# Reading a minibinder's interface with ribosomal protein S14

The target is ribosomal protein S14 from Burkholderiaceae, possibly a single domain of it: MNIRVLERLSDSTLALSWHDPTSFNYSEQVWSLCTARKRGTCALSGQAIRRGQPVYRPRRVGSSVPLNSGAMILALALTPCEEEAAVASD

The starting design is a 76-residue minibinder: PSLRMRRFLRPIFMRFARRILENAPNATDEQVESMLDRRVMGHDGDFDRKGFDQVEIDKLFLEFLDRFLEERRALQ

Predicted structure:
């Protein structure tokens, strides 16, 4: 399993790649900020997720439900201020 | 969340929760939580068509689930 954040599209959306060598791949998938409705495990950091925490989830495209629709990434596992500042020094 | 949103979403959440328990009468609170989230996720497009804000949907979901599970435990 390999997940890579490609680009932050807005304050509440990001693009990432989702590679599962045993099942399916999304070379670019949009994820949206929402509130965790269930407990889980952050797909990026492996940290526990509790109900009510800010998370990113795969955005539904039209009427299609993504194959990884149950996946969540903790918003705090993505630190855009630190990452953005370091990258902007380019 | 608005009264309009509550009147629309609560019957849907109740229908899903009841169906879950019909199929899994001994489901734990955590299992009910996970199965309800999955069912609601499959209908997010319907909620978007109604113009409901995702933050408010999530708030209602958590309020509903907490009450539903509390009432379930009280019936034991």
């Amino acid at each position: 399993m390999n997940i890579r954040v490609l680009e932050r599209l807005s304050d509440s959306t990001l693009a990432l790649s989702w590679h599962d060598p045993t099942s399916f791949n999304y070379s670019e998938q949009v994820w949206s900020l929402c509130t965790a409705r269930k407990r889980g495990t952050c797909a990026l950091s492996g940290q526990a997720i509790r109900r009510g925490q800010p998370v990113y989830r795969p955005r539904r495209v039209g009427s299609s439900v993504p194959l990884n629709s149950g996946a969540m990434i903790l918003a705090l596992a993505l630190t855009p201020c630190e990452e953005e500042a370091a990258v902007a020094s380019d | 969340p608005s009264l309009r949103m509550r009147r629309f979403l609560r019957p849907i959440f109740m229908r899903f929760a009841r169906r879950i328990l019909e199929n899994a009468p001994n489901a734990t609170d955590e299992q009910v939580e996970s199965m309800l989230d999955r069912r609601v996720m499959g209908h997010d497009g319907d909620f978007d068509r109604k113009g409901f804000d995702q933050v408010e949907i999530d708030k209602l979901f958590l309020e509903f689930l907490d009450r539903f599970l509390e009432e379930r435990r009280a019936l034991q």

The target site combines strand residues Leu33 to Ala36, Gly52 and Arg57 with positively charged loop residues: Arg37, Lys38, Arg39, Arg51, Arg59 and Arg60. The binder faces it with helices 2 and 3.

Every structure and every verdict on binding here comes from computation, not experiment. Each mutant carries substitutions in the binder and is compared with the incumbent, the best design so far.

## Around the target's Arg37, Arg39 and Thr35

Q: What does aspartate in place of Met41 do?

A: Predicted binding is greatly improved. Methionine, on helix 2, only grazes the target. Aspartate forms salt bridges with the target's Arg37 and Arg57, and its backbone hydrogen-bonds to Arg60. The binder's Asp37 also gains a bridge to Lys38, and its Gln54 packs against Cys34. A negative charge between two arginines is the likely benefit. This mutant becomes the incumbent.

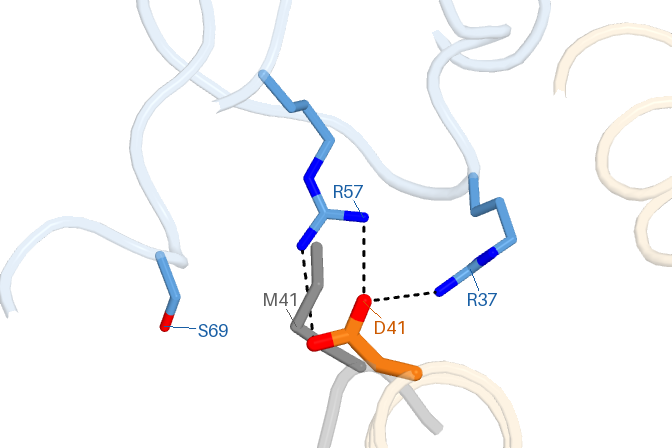
Aspartate in place of Met41 near target Arg37, Arg57 and Ser69, with the old side chain gray, the new one orange and target residues blue. Only one of the repeated predictions is pictured each time, with dashes for its possible hydrogen bonds; the discussion ignores those that don't recur across predictions.

Q: How does histidine in place of Asp41 fare, together with leucine in place of Phe61?

A: The mutant is a far poorer predicted binder, with no reliable docking arrangement. Histidine cannot reproduce Asp41's two salt bridges, and leucine removes the helix 3 ring that rests on the target's Arg37. Either change could contribute.

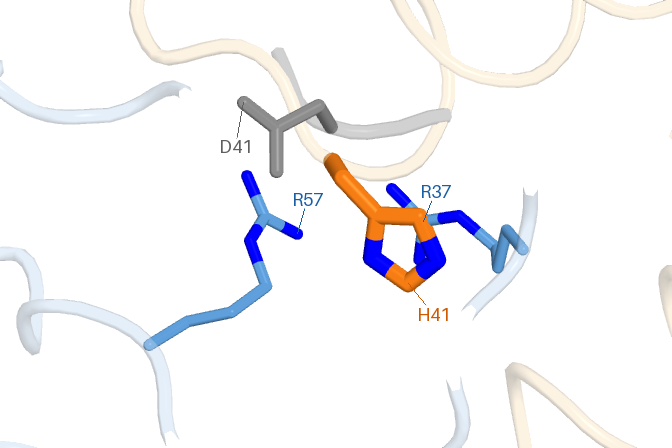
Histidine in place of Asp41, overlaid on the incumbent's pose, with target Arg37 and Arg57.

Q: What follows from threonine in place of Val55?

A: Predicted binding is reduced. Valine, on helix 3, packs against the target's Leu33 and Cys34, with a backbone hydrogen bond to Thr35. Threonine has a similar shape but hardly reaches any of them. Its hydroxyl probably suits this nonpolar patch less well than a methyl does.

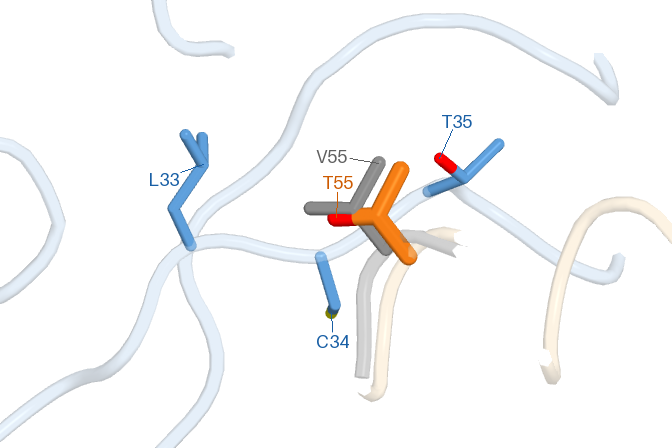
Threonine in place of Val55, beside target Leu33, Cys34 and Thr35.

Q: What about aspartate in place of Glu30?

A: Predicted binding is essentially unchanged, and the incumbent stays. Both acids form a salt bridge from helix 2 to the target's Arg39, whose long, flexible side chain can presumably meet either one.

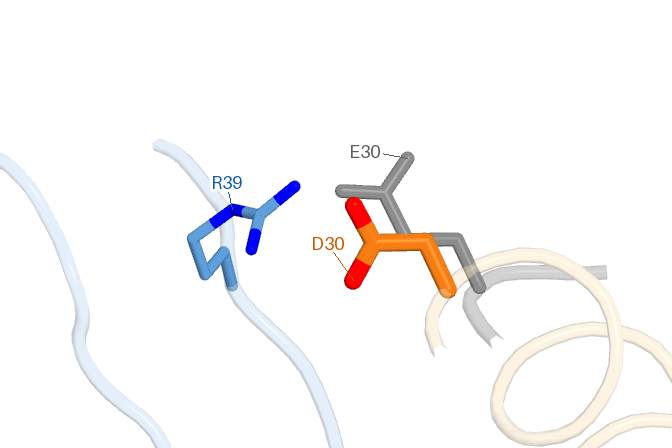
Aspartate in place of Glu30, with target Arg39.

Q: What is the effect of asparagine in place of Asp41?

A: Predicted binding is sharply reduced, and the model cannot place the binder with confidence. Asparagine keeps aspartate's size but lacks its charge, which suggests that the bridges to the target's Arg37 and Arg57 are what make Asp41 valuable.

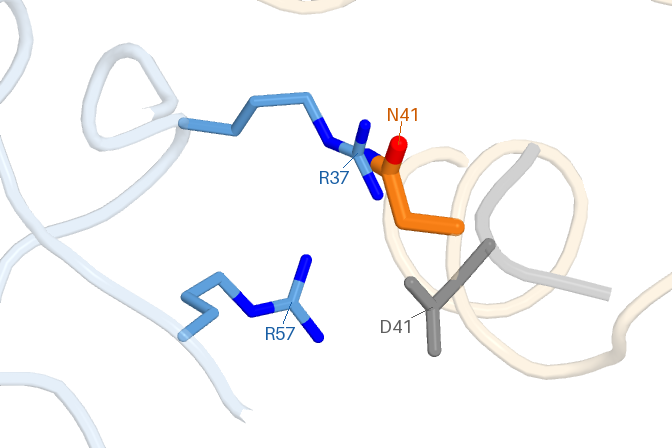
Asparagine in place of Asp41, overlaid on the incumbent's pose, with target Arg37 and Arg57.

Q: How do glycine in place of Asp41 and isoleucine in place of Asp58 perform?

A: They give a much poorer predicted binder with no dependable pose. Asp58, on helix 3, hydrogen-bonds to the backbone of the target's Thr35 and bridges to Arg37. The pair thus strips two acidic partners from that arginine, though their separate effects are unknown.

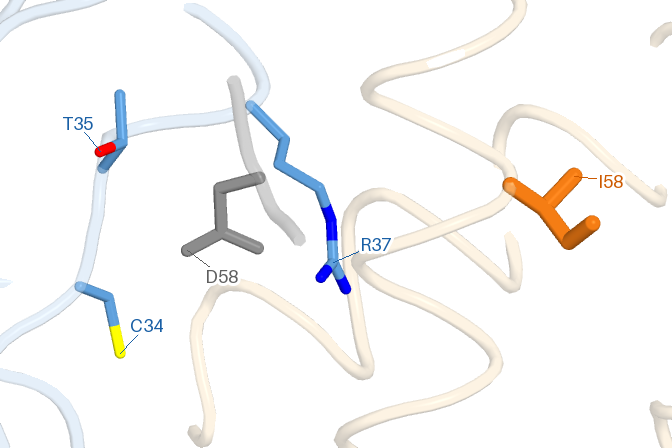
Isoleucine in place of Asp58, overlaid on the incumbent's pose, with target Cys34, Thr35 and Arg37.

Q: What happens with tyrosine in place of Glu30 and methionine in place of Phe61?

A: Predicted binding is heavily reduced, and no convincing complex emerges. Tyrosine cannot form a salt bridge with the target's Arg39, and methionine offers Arg37 no flat ring. Neither substitution can be singled out.

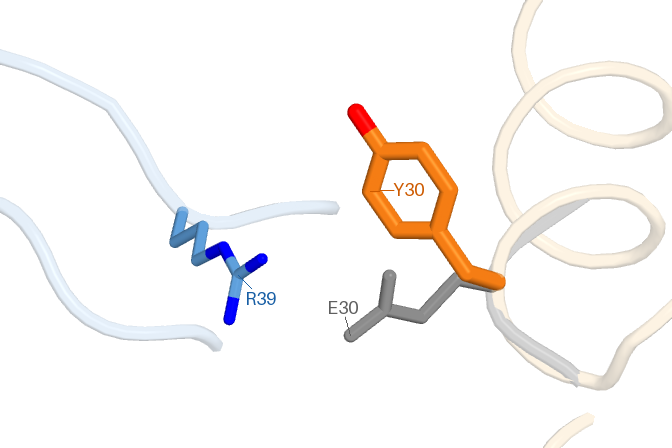
Tyrosine in place of Glu30, overlaid on the incumbent's pose, with target Arg39.

## Helix 3 opposite the target's Thr35 and Arg51

Q: What comes of leucine in place of Lys59 with isoleucine in place of Leu65?

A: Predicted binding stays about level, so neither is kept. Leucine packs against the target's Thr35, which lysine only brushes, while position 65 skims Arg51 before and after. The binder's Glu30 loses its bridge to Arg39. These shifts may cancel, or may each matter little.

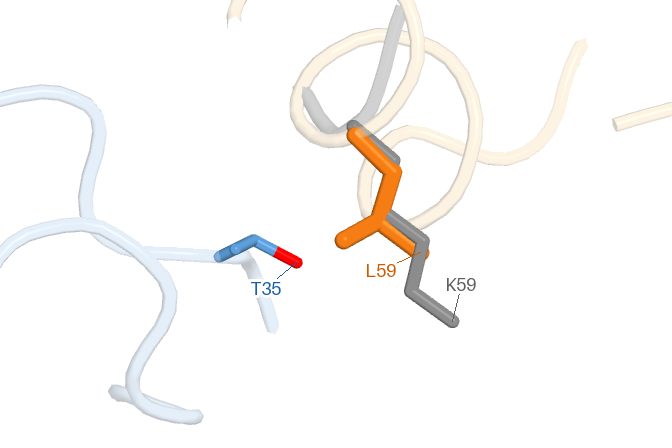
Leucine in place of Lys59, with target Thr35.

Q: What does glutamate in place of Asp66 do?

A: It makes a far poorer predicted binder. Aspartate bridges to the target's Arg51, whereas glutamate holds no lasting contact, although the binder's Glu33 now packs against that arginine. The charge is the same, so the extra methylene probably puts the carboxylate out of position.

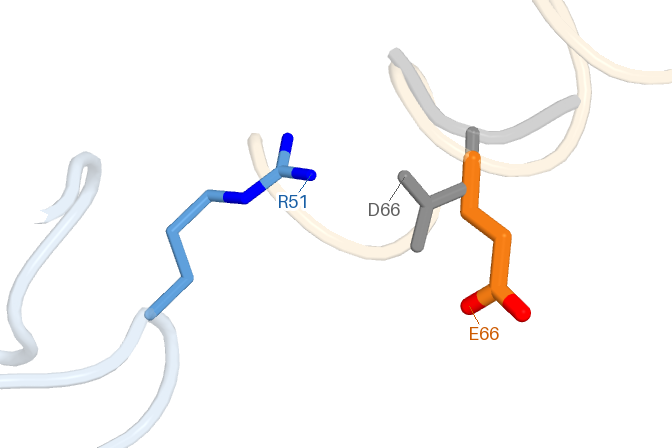
Glutamate in place of Asp66, with target Arg51.

Q: How does tyrosine in place of Glu30 fare alongside arginine in place of Leu65?

A: Predicted binding is greatly reduced, and the binder's placement becomes uncertain. The acid facing the target's Arg39 is gone, and a positive charge arrives near Arg51. Repulsion is plausible, but the tyrosine could also be responsible.

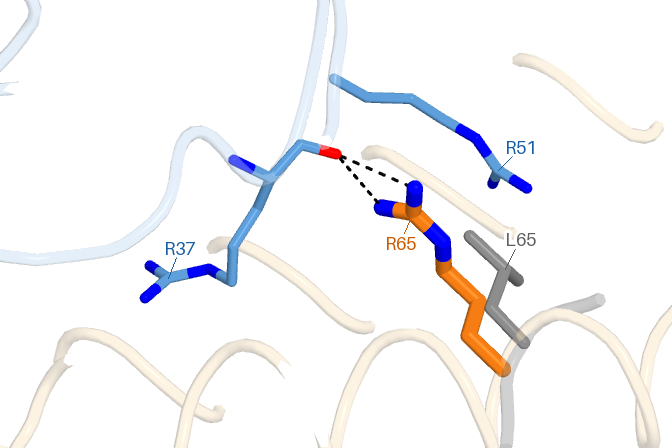
Arginine in place of Leu65, with target Arg37 and Arg51.

## The target's Arg37 and Arg57

Q: What results from tyrosine in place of Glu30 and glutamate in place of Asp41?

A: This is a much poorer predicted binder. Tyrosine packs against the target's Arg39, and the binder's Glu33 takes over the salt bridge. Glu41 keeps the links to Arg57 and Arg60 and touches Ser69, but misses Arg37. The binder's Gln54 and Val55 also lose their packing on the target strand. The longer acid may fit badly, though it is not tested alone.

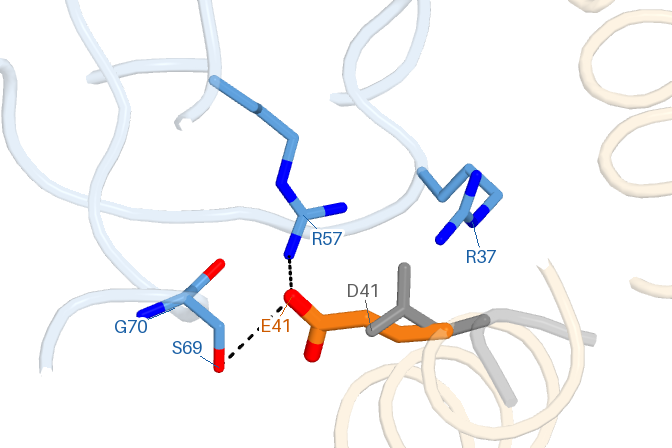
Glutamate in place of Asp41, with target Arg37, Arg57, Ser69 and Gly70.

Q: And glutamine in place of Asp41?

A: Predicted binding is strongly reduced. Glutamine hydrogen-bonds to the target's Arg57 and the backbone of Ser69, but both salt bridges vanish. The binder's Asp37 picks up Arg57, while contacts with Arg39, Leu33 and Cys34 slip. Across all the residues tried here, a short acid that engages both arginines appears to fit best.

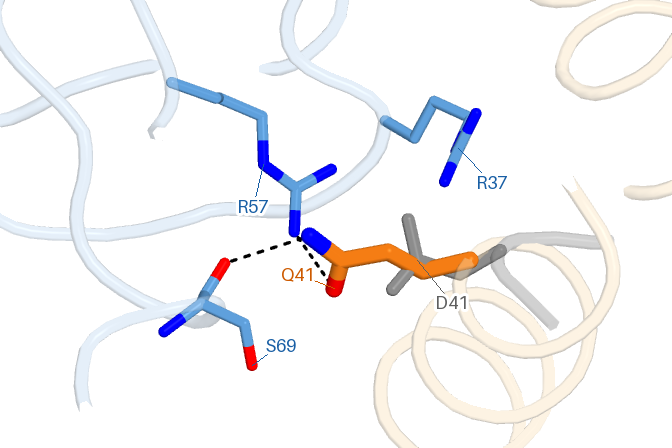
Glutamine in place of Asp41, with target Arg37, Arg57 and Ser69.

Q: What is the effect of tyrosine in place of Val40 with glycine in place of Asp58?

A: The pair yields a poorer predicted binder. Tyrosine, on helix 2, lies against the target's Arg37, which valine scarcely meets. Glycine gives up Asp58's bonds to Thr35 and Arg37, and the bridges from the binder's Glu30 and Glu33 disappear. The new packing seems not to repay these losses; glycine may also loosen the helix.

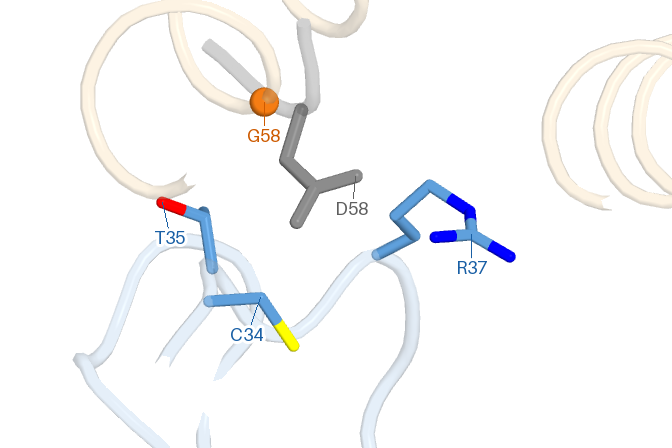
Glycine in place of Asp58, with target Cys34, Thr35 and Arg37.

## Around the target's Arg51 and Arg60

Q: How do leucine in place of Phe61 and lysine in place of Asp66 perform?

A: Predicted binding is severely reduced, with no trustworthy pose. Lysine turns an attraction to the target's Arg51 into a likely repulsion, while the ring against Arg37 is also removed. Their individual costs cannot be separated.

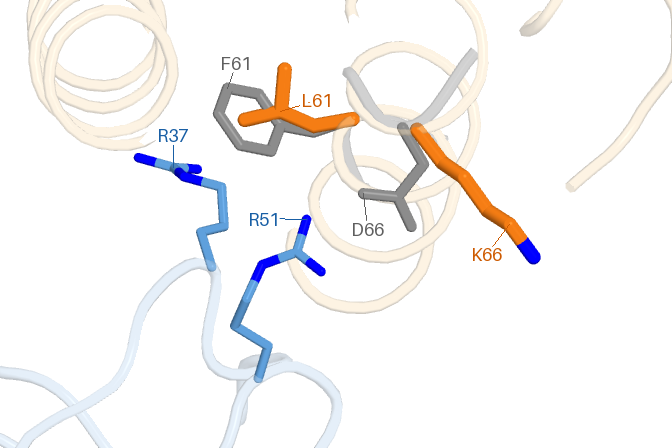
Leucine in place of Phe61 and lysine in place of Asp66, overlaid on the incumbent's pose, with target Arg37 and Arg51.

Q: What does alanine in place of Glu33 do?

A: Predicted binding is about the same, and the incumbent remains. Glutamate, on helix 2, packs against the target's Lys38 and bridges to Arg51; alanine merely rests on Arg51. The binder's Glu30 gains a bridge to Arg51 and its Asp37 one to Arg57, which may compensate. Gln54 and Val55 lose their strand packing, so that packing is apparently not indispensable.

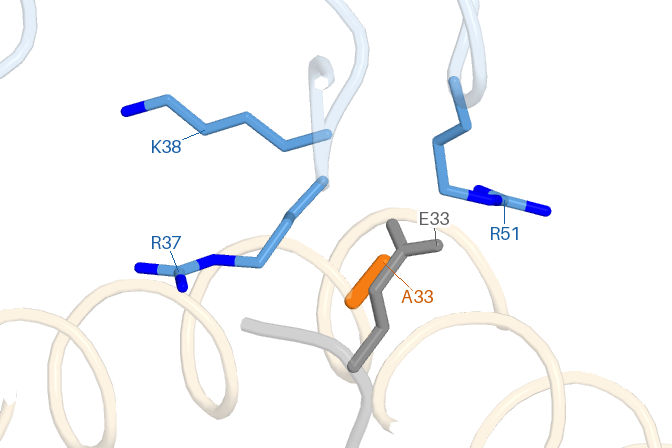
Alanine in place of Glu33, with target Arg37, Lys38 and Arg51.

Q: What about glutamine in place of Lys59 and aspartate in place of Leu62?

A: The mutant is a far poorer predicted binder, without a credible docked structure. Lys59 has little contact to lose, but Leu62, on helix 3, packs against the target's Arg37 and Arg51. Arginines have nonpolar stems as well as charged tips, so an acid may be a poor exchange here. The glutamine's share is unknown.

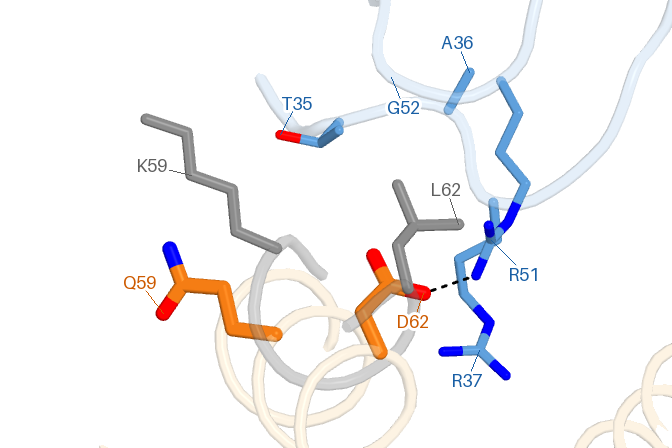
Aspartate in place of Leu62 and glutamine in place of Lys59, with target Thr35, Arg37 and Arg51 among the residues drawn.

Q: What follows from arginine in place of Glu33?

A: Predicted binding is drastically reduced, and no pose can be trusted. Since alanine is tolerated, losing the acid is unlikely to be the whole cause. A bulky positive group beside the target's Lys38 and Arg51 probably repels or crowds them.

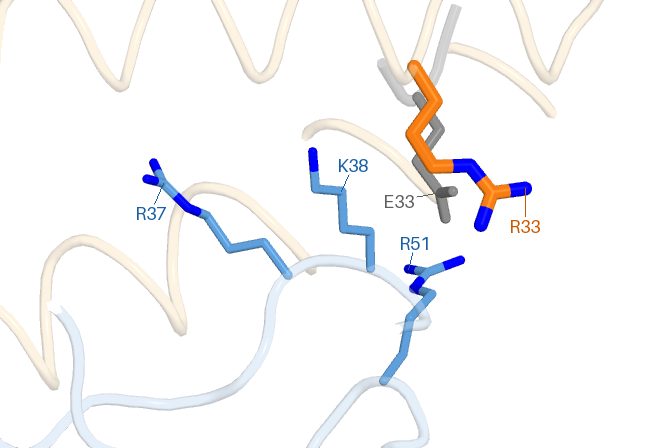
Arginine in place of Glu33, with target Arg37, Lys38 and Arg51.

Q: How does lysine in place of Asp29 fare with glutamine in place of Asp44?

A: The result is a better predicted binder, and both helix 2 substitutions are kept. Asp44 only grazes the target's Arg37, whereas glutamine packs against Arg60 and hydrogen-bonds to its backbone. Asp29 has no stable contact, and lysine brings a like charge near Arg51, which does not explain a gain. The binder's Asp37, Val40 and Leu62 add contacts with Arg57, Arg37 and Arg51 respectively, while Phe61 leaves Arg37. Glutamine is the more plausible contributor, but neither substitution is tested alone.

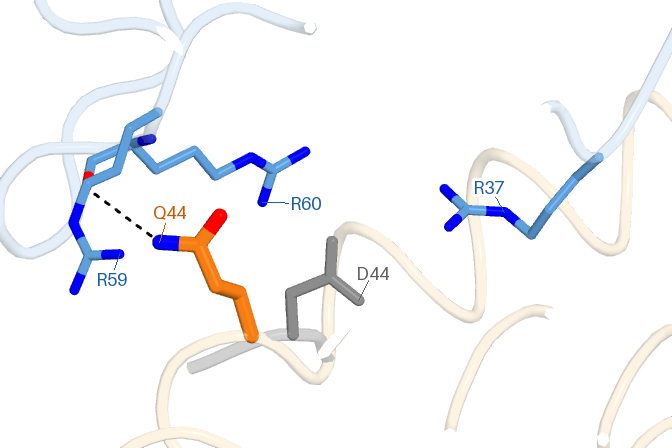
Glutamine in place of Asp44, with target Arg37, Arg59 and Arg60.

## The whole interface

The best design carries Lys29, Asp41 and Gln44. It is a far better predicted binder than the start, with a confidently modelled interface.

Its sequence: PSLRMRRFLRPIFMRFARRILENAPNATKEQVESMLDRRVDGHQGDFDRKGFDQVEIDKLFLEFLDRFLEERRALQ

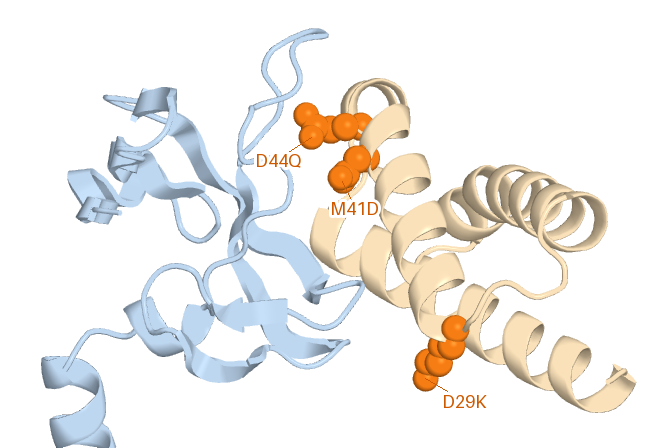
The final complex, with the target pale blue, the binder pale orange and side chains that differ from the start as orange spheres.

Q: What does this target want from a binder?

A: The predictions favor precisely placed acids against its arginines. The clearest cases are binder Asp41, spanning the target's Arg37 and Arg57, and Asp66, facing Arg51. Binder Asp37 and Asp58 complete the network around Arg37, and Asp48 meets Arg59, although none of these is varied alone. Position 30 accepts either acid, and position 33 tolerates alanine.

Among the charges, the modelled interface uses nonpolar side chains: binder Val55 against the target's Leu33 and Cys34, and Leu62 along Arg37 and Arg51. Gln44 supplies an amide to the Arg60 backbone.

The predictions argue against neutral residues at binder position 41, a longer acid at 66, threonine at 55 and arginine at 33. Paired substitutions also counsel caution over removing Asp58, Phe61 or Leu62, or adding positive charge at 65 or 66. Overall charge is not a sufficient guide: the best design includes a pair of substitutions that makes it less negative, so where each acid sits appears to matter more than how many there are.